# A nanobody against a bacterial toxin-antitoxin protein

An arginine projects from a helix of the target, a positive charge among several leucines, with a beta strand running nearby. This site belongs to a bacterial protein, the cytotoxic translational repressor of a toxin-antitoxin stability system, and the binder is a nanobody (VHH). Every structure and binding verdict here comes from prediction, and none has been measured.

Target sequence: MNYEIVLKKKVLKNLRKLPLWVQKKVALLLKDLKEKGPEQPKWQNYSKLSQTKYHCHLGTSWVACWHHQQNRLTIEVYYVGSREKAPY

Starting nanobody: EVQLLESGGGEVQPGGSLRLSCAASGFTYSTIFSSWYRQAPGKQREWVSTINKDGFTDYAESVKGRFTISRDNAKNTLYLQMSSLRAEDTAVYYCARLIYSRRGSRYWVKTVWGQGTLVTVKP

The two are predicted to dock like this:
Amino acid sequence: MNYEIVLKKKVLKNLRKLPLWVQKKVALLLKDLKEKGPEQPKWQNYSKLSQTKYHCHLGTSWVACWHHQQNRLTIEVYYVGSREKAPY
Amino acid sequence: EVQLLESGGGEVQPGGSLRLSCAASGFTYSTIFSSWYRQAPGKQREWVSTINKDGFTDYAESVKGRFTISRDNAKNTLYLQMSSLRAEDTAVYYCARLIYSRRGSRYWVKTVWGQGTLVTVKP
């Protein structure tokens, strides 16, 4: 089934400040998360950061991080922004 | 609940112009960005243009220089000004919005689509 996608407030605010091409990549990632779940091996530099935390790259300088607990249908995107400031 | 309604389509000669409108109704959702897409018969829906909340715009290469996306926030309406129209621009045009709603500390996101308006460029 489809997942529900939620954003933290900070992510929503930061998303609007990113270049439009990054925003379009985020929209595509949200669609893939909704349809396919938290594991996204086809995305650039995808990896699990922990048992419940995941990331991928949105080009060279940008990353996204999301959280999913086993047996839940909600995925929370808790970071979208520069690679240098990523919370990992 | 947000509903989107496109208007302004019709028949036009090559080289002509049309202005599409997309009125939004429903009132508790905030928009991250708004877009136009189009779908010719037998083809997949393709992206045309996007405007984000801050007014920055982007366009598909096939329409760049000919189409202009804009909005009127007071009327909650999205526009697409089309000029120098060509036969390959014939399609049903759809507006879309990536919206969010807040429940507690979380922001749920989804895309809302209009029903479309037909643009026909006669050969």
């Amino acid at each position: 089934m489809n997942y529900e996608i939620v954003l933290k407030k900070k992510v929503l605010k930061n998303l609007r400040k990113l270049p439009l091409w990054v925003q379009k990549k985020v929209a595509l990632l949200l669609k893939d998360l909704k349809e396919k779940g938290p594991e996204q091996p086809k995305w650039q530099n995808y990896s699990k950061l922990s048992q419940t935390k995941y990331h991928c790259h949105l080009g060279t300088s940008w990353v996204a991080c999301w959280h999913h607990q086993q047996n839940r249908l909600t995925i929370e995107v808790y970071y979208v922004g520069s690679r240098e400031k990523a919370p990992y | 609940e947000v509903q989107l309604l496109e208007s302004g389509g019709g028949e036009v000669q090559p080289g002509g112009s049309l202005r599409l409108s997309c009125a939004a109704s429903g009132f508790t959702y905030s928009t991250i960005f708004s877009s136009w897409y189009r779908q010719a018969p037998g083809k997949q829906r393709e992206w045309v243009s996007t405007i984000n909340k801050d007014g920055f715009t982007d366009y598909a290469e096939s329409v760049k220089g000919r189409f202009t996306i804009s909005r009127d926030n007071a009327k909650n309406t999205l526009y697409l000004q089309m000029s120098s129209l060509r036969a390959e621009d014939t399609a049903v045009y759809y507006c879309a919005r990536l919206i969010y709603s807040r429940r507690g500390s979380r922001y749920w996101v989804k895309t809302v689509w209009g029903q479309g308006t037909l643009v026909t460029v006669k050969p």

Numbering is sequential along each chain, with no antibody scheme applied. Each candidate is compared with the parent sequence, the best design up to that point.

## CDR3 and CDR2 along the strand and helices

Problem: What happens when V109D places an acid in CDR3?

Solution: The edit is predicted to be damaging. Binder V109 forms a backbone hydrogen bond with target I5 and rests against I5 and L7, whereas the aspartate candidate cannot be placed reliably on the target. Burying a charge among those hydrocarbon side chains is probably costly.

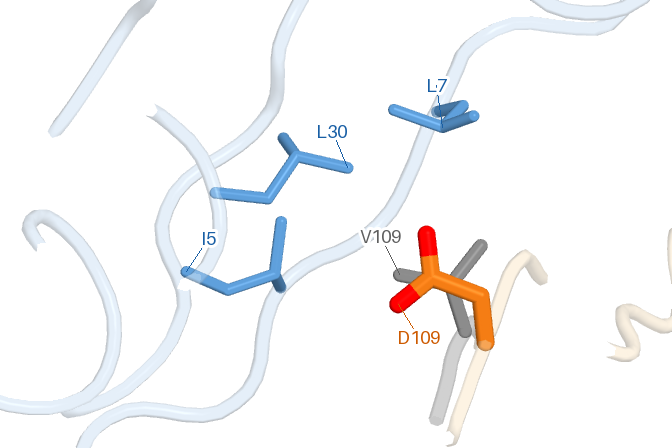
V109D is overlaid on the parent's pose near target I5, L7 and L30, with the old side chain gray, the new one orange and target residues blue. These views use one predicted model apiece and draw its polar contacts as dashes; some don't hold up in repeat predictions, and the text doesn't count them.

Problem: How does D58M, in CDR2, fare?

Solution: It is predicted to be tolerated, and the parent sequence stays. The aspartate only grazes target L20 and K24, while methionine lies against L20 and W21. This added hydrophobic contact brings no evident benefit.

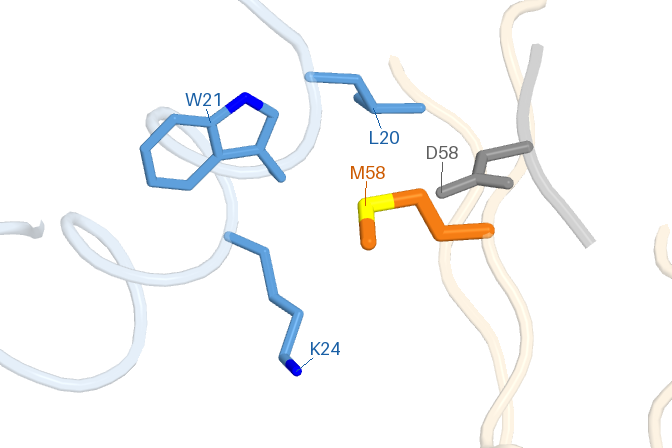
D58M is shown with target L20, W21 and K24.

Problem: Y107K exchanges a CDR3 ring for a flexible, charged chain. What follows?

Solution: The candidate is expected to be a weaker binder. Binder Y107 pairs its backbone with target L7 and contacts L7, K9 and L12. With lysine, no dependable binding mode emerges, perhaps because the ring's packing is lost and a positive charge approaches target K9.

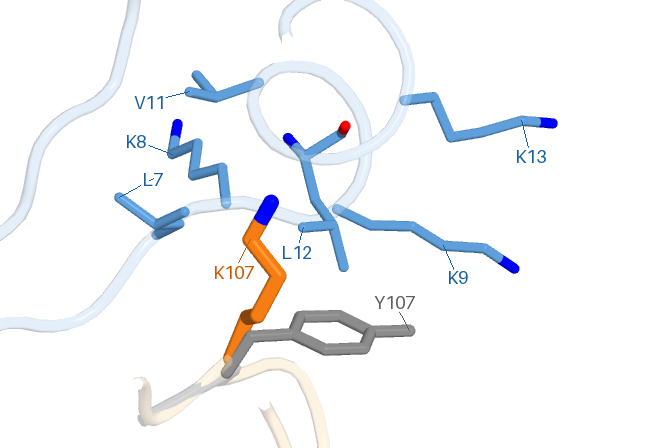
Y107K is superimposed on the parent's pose, with target residues including L7, K9 and L12.

Problem: What does T57V do in CDR2?

Solution: It is about level by the score and is not kept. Threonine and the similarly shaped valine both just brush target L20, so the hydroxyl seems unimportant. Elsewhere, binder W108 gains contact with target T74.

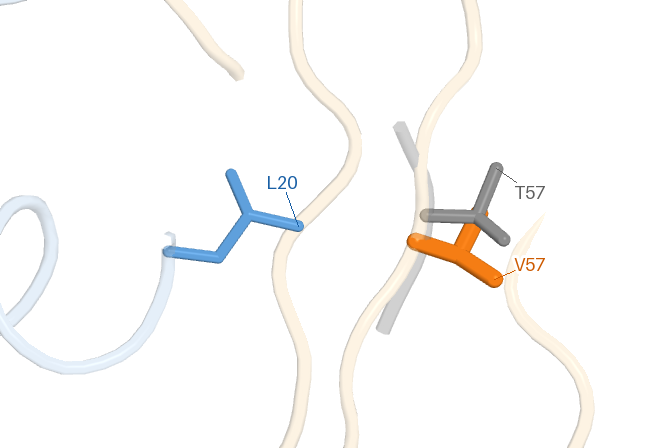
T57V appears beside target L20.

Problem: How does arginine compare with the CDR3 tyrosine in Y107R?

Solution: The edit is expected to reduce affinity. The tyrosine's fit against target L7, K9 and L12 gives way to an uncertain complex. As with lysine, a long cation appears to suit this partly greasy, partly positive surface poorly.

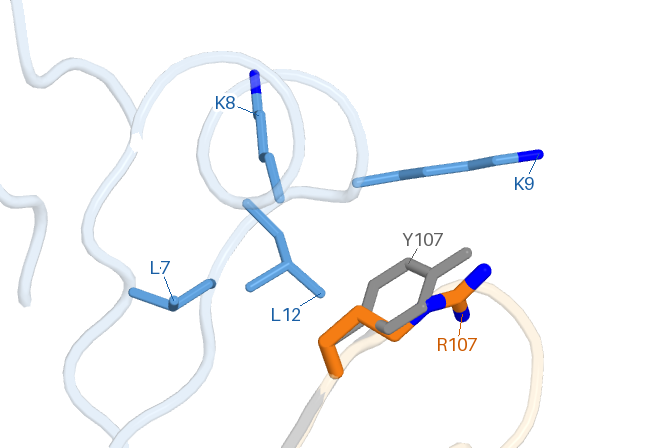
Y107R is drawn with target L7, K8, K9 and L12.

## The loops around the helical arginine

Problem: I32M puts a longer, unbranched side chain in CDR1. What is the effect?

Solution: Expected affinity is essentially unchanged, so the parent sequence stands. Isoleucine touches target L12, and methionine reaches L15 and R16 as well. The cost of ordering a flexible chain may offset the wider contact.

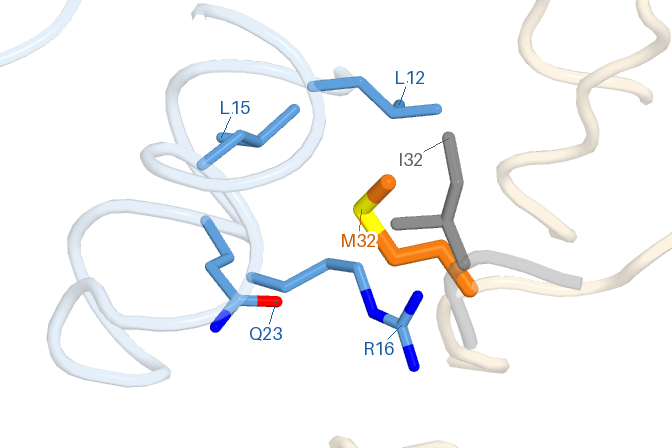
I32M is shown among target L12, L15, R16 and Q23.

Problem: What comes of reversing a CDR2 charge with K53E?

Solution: The edit is predicted to be advantageous and is carried forward. Lysine lay against target R16, putting like charges close together. Glutamate keeps the contact and forms a salt bridge, most likely turning repulsion into attraction.

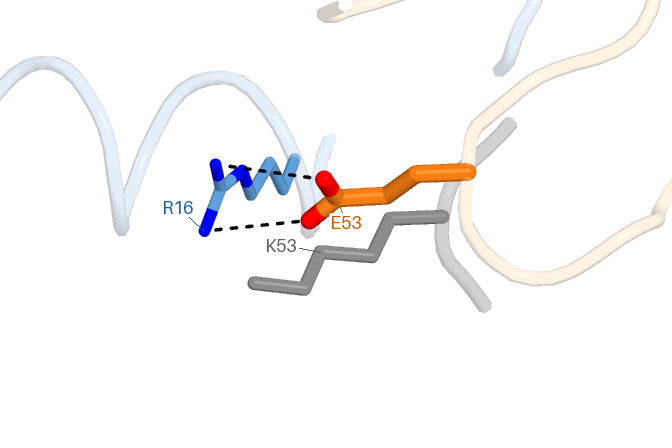
K53E is pictured with target R16.

## The CDR3 strand and the CDR1 surface

Problem: With E53 in place, how does V109E fare in CDR3?

Solution: It is inferior by the score. Valine paired with target I5 and nestled against I5 and L7, but the glutamate candidate finds no convincing placement. Both acids fare poorly here, which suggests that extra length cannot make a charge acceptable.

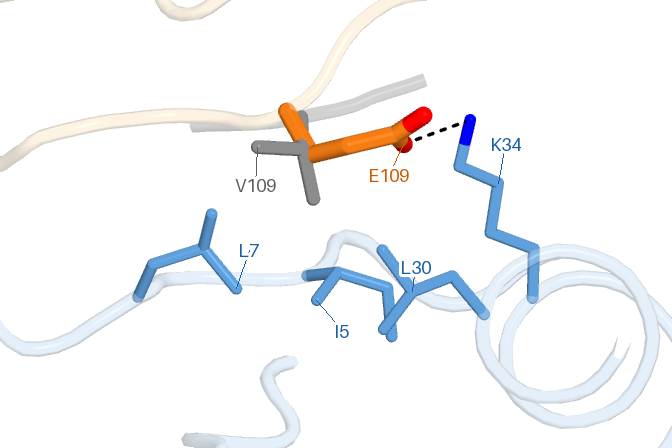
V109E is shown with target I5, L7, L30 and K34.

Problem: F33A removes an aromatic ring from CDR1. What results?

Solution: This candidate is expected to be a stronger binder and becomes the parent sequence. Phenylalanine pressed against target Q23 and A27, while alanine scarcely reaches Q23. Binder I32 gains contact with target R16, binder L98 loses target L30, and binder R45 comes near the like charge of target K31. These mixed changes do not explain the gain, though the ring may have crowded the helix.

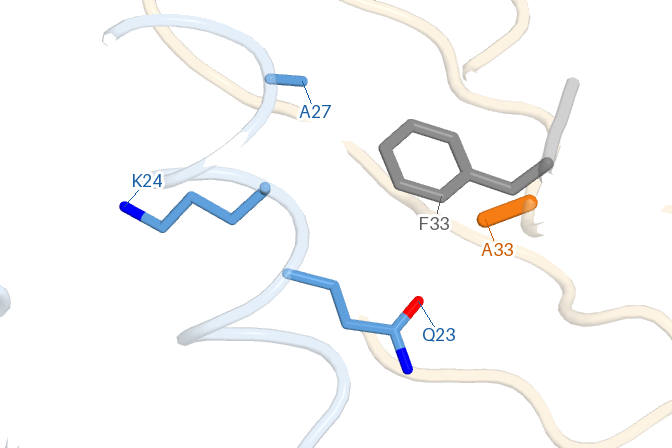
F33A is drawn beside target Q23, K24 and A27.

Problem: How does W108L, a smaller hydrophobic side chain in CDR3, compare?

Solution: It is expected to enhance affinity and joins the parent sequence. Tryptophan covered target E4 and V6, whereas leucine touches only E4. Binder R45 is no longer close to target K31, and binder R106 now leans on target K8 despite their like charges. Less bulk may let the loop settle better, but the contacts leave the cause unclear.

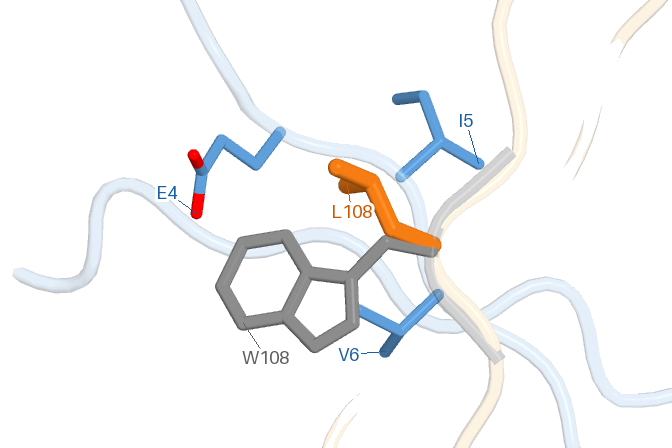
W108L appears with target E4, I5 and V6.

## The flanks of CDR3

Problem: What does S101R do by adding a charge to CDR3?

Solution: The edit is predicted to be tolerated, without gain, and is left behind. Neither serine nor arginine holds a lasting contact with the target, which probably accounts for the indifference.

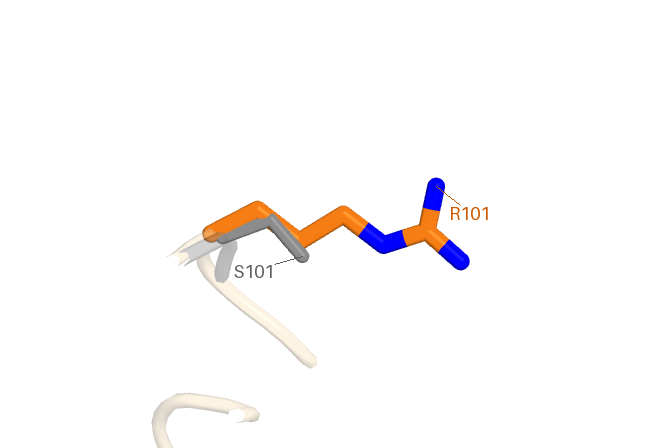
S101R is shown with no target residue near enough to draw.

Problem: T111W introduces a large ring late in CDR3. How does it fare?

Solution: It is predicted to be severely damaging. Both side chains contact target A27, the hydrogen bond to its backbone persists, and tryptophan also reaches target K31. However, binder framework residue Y37 loses its hydrogen bond to the backbone of target K24 and its packing against target L28. Contacts around target L12 and R16 shift too. The ring plausibly levers the framework away from the helix.

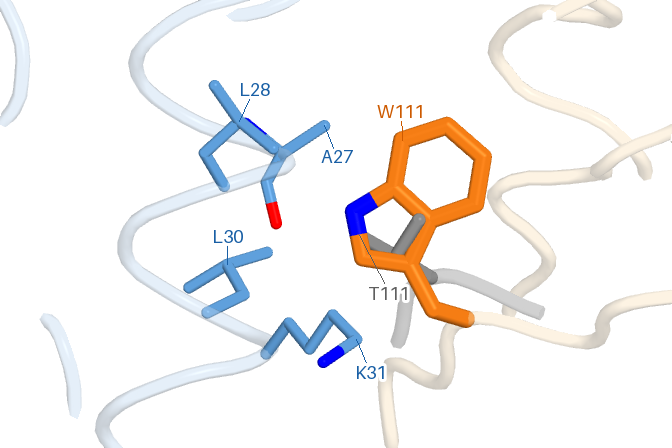
T111W is pictured with target A27, L28, L30 and K31.

Problem: What follows when Y100A trims a CDR3 side chain to a methyl group?

Solution: The candidate is expected to be a far weaker binder. Alanine still touches target L12, as tyrosine did. Binder I32 loses target L15 and gains L12, while binder S30 picks up a hydrogen bond to target R16. These shifts hardly explain so large a loss, but the ring may fill space or support the loop's shape.

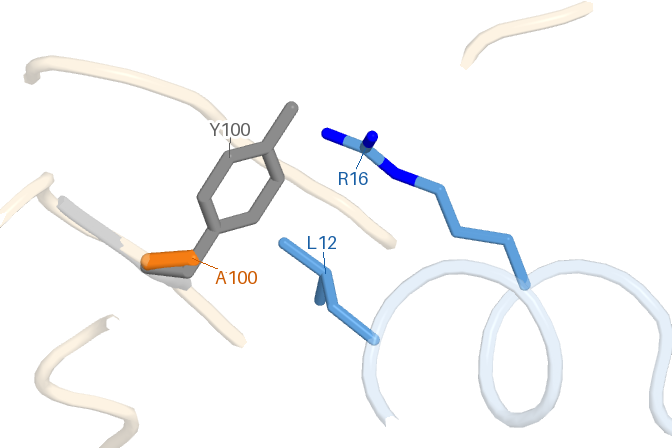
Y100A is shown near target L12 and R16.

Problem: How does R106Y, trading charge for a ring in CDR3, compare?

Solution: It is roughly equal by the score, and arginine stays. The arginine contacts target L7, K8 and E76, forming a salt bridge with E76 while sitting near the positive K8. Tyrosine keeps the packing and adds target V6. Losing an attraction and a repulsion together may leave the balance intact.

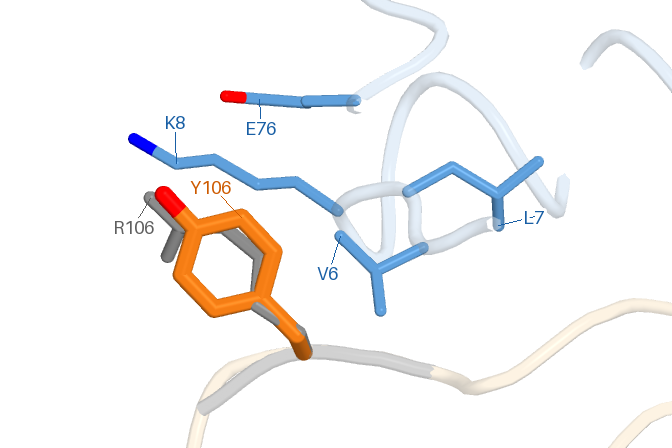
R106Y is drawn with target V6, L7, K8 and E76.

## The leucine patch beneath CDR1 and CDR3

Problem: I32N makes a CDR1 side chain polar. What happens?

Solution: The edit is expected to reduce affinity sharply. In the parent sequence, isoleucine now sits against target L15 and R16, and with asparagine the complex cannot be modelled with confidence. An amide is probably a poor partner for leucine and the hydrocarbon stem of arginine.

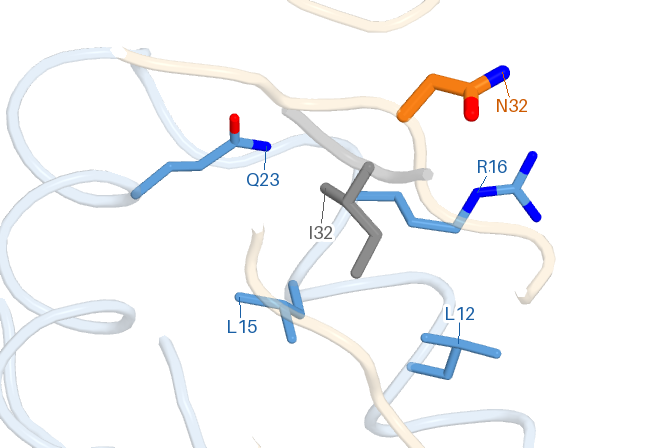
I32N is overlaid on the parent's pose beside target L12, L15, R16 and Q23.

Problem: What does I32L do by substituting an isomer at that position?

Solution: It is inferior by the score. Leucine keeps the contacts with target L15 and R16, and binder Y100 gains a hydrogen bond to that arginine. Yet binder V109 loses its packing against target I5, as does binder T111 against target A27. The different branching may nudge the nanobody enough to loosen CDR3.

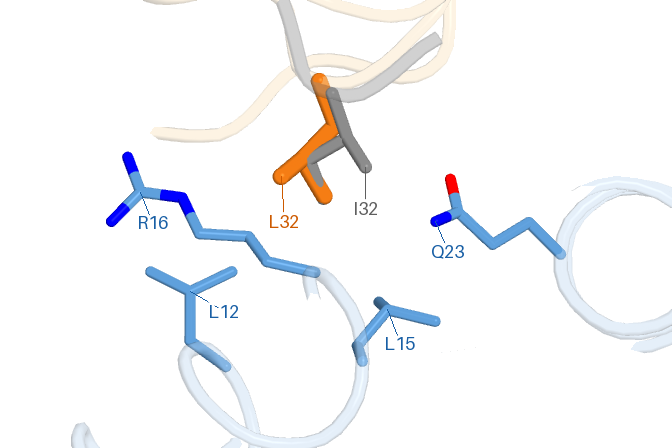
I32L appears among target L12, L15, R16 and Q23.

Problem: How does Y107V, a compact nonpolar replacement in CDR3, fare?

Solution: It is predicted to be damaging. Valine retains the backbone bond to target L7 and the contacts with target K9 and L12, and also packs against L7. Binder R106 leaves target K8, while binder R102 approaches the like charge of target K9. Since valine, lysine and arginine all fall short, the broad tyrosine ring itself probably matters.

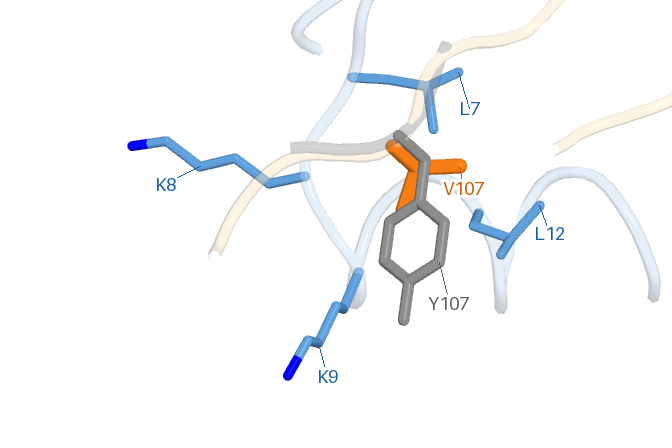
Y107V is shown with target L7, K8, K9 and L12.

## The whole interface

The best design carries K53E, F33A and W108L. It is far superior to the start by the score, and its interface is predicted with confidence.

Final nanobody: EVQLLESGGGEVQPGGSLRLSCAASGFTYSTIASSWYRQAPGKQREWVSTINEDGFTDYAESVKGRFTISRDNAKNTLYLQMSSLRAEDTAVYYCARLIYSRRGSRYLVKTVWGQGTLVTVKP

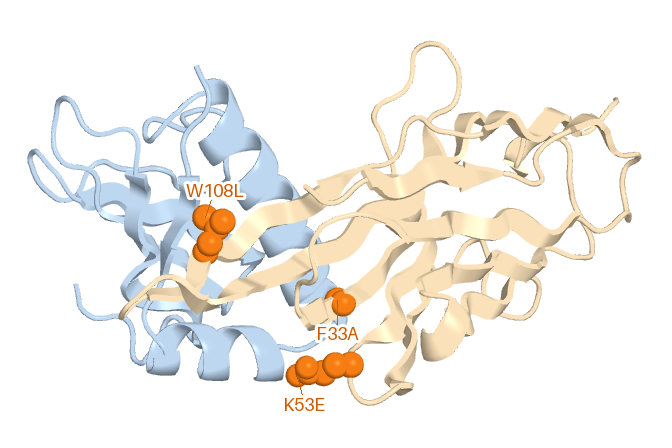
The final complex shows the target in pale blue and the binder in pale orange, with side chains that differ from the start as orange spheres.

The predictions favor a CDR3 that pairs with the target's strand, joining binder Y107 and V109 to target L7 and I5 through backbone hydrogen bonds. They prefer tyrosine at binder positions 100 and 107, against target L12, and valine over an acid at 109. Around target R16, they favor glutamate at binder position 53 and isoleucine at 32, where methionine is also tolerated in the starting background. Binder T111 and the framework residues Y37, W47 and W113 cover the helical surface from target K24 to K31.

Bulk needs judging position by position. Alanine at binder position 33 and leucine at 108 are preferred to large rings, while the edits tried at 57, 58, 101 and 106 make little difference. For predicted affinity, the binder should avoid acids at 109, positive charge at 53 or 107, asparagine or leucine at 32, tryptophan at 111, and loss of the ring at 100 or 107.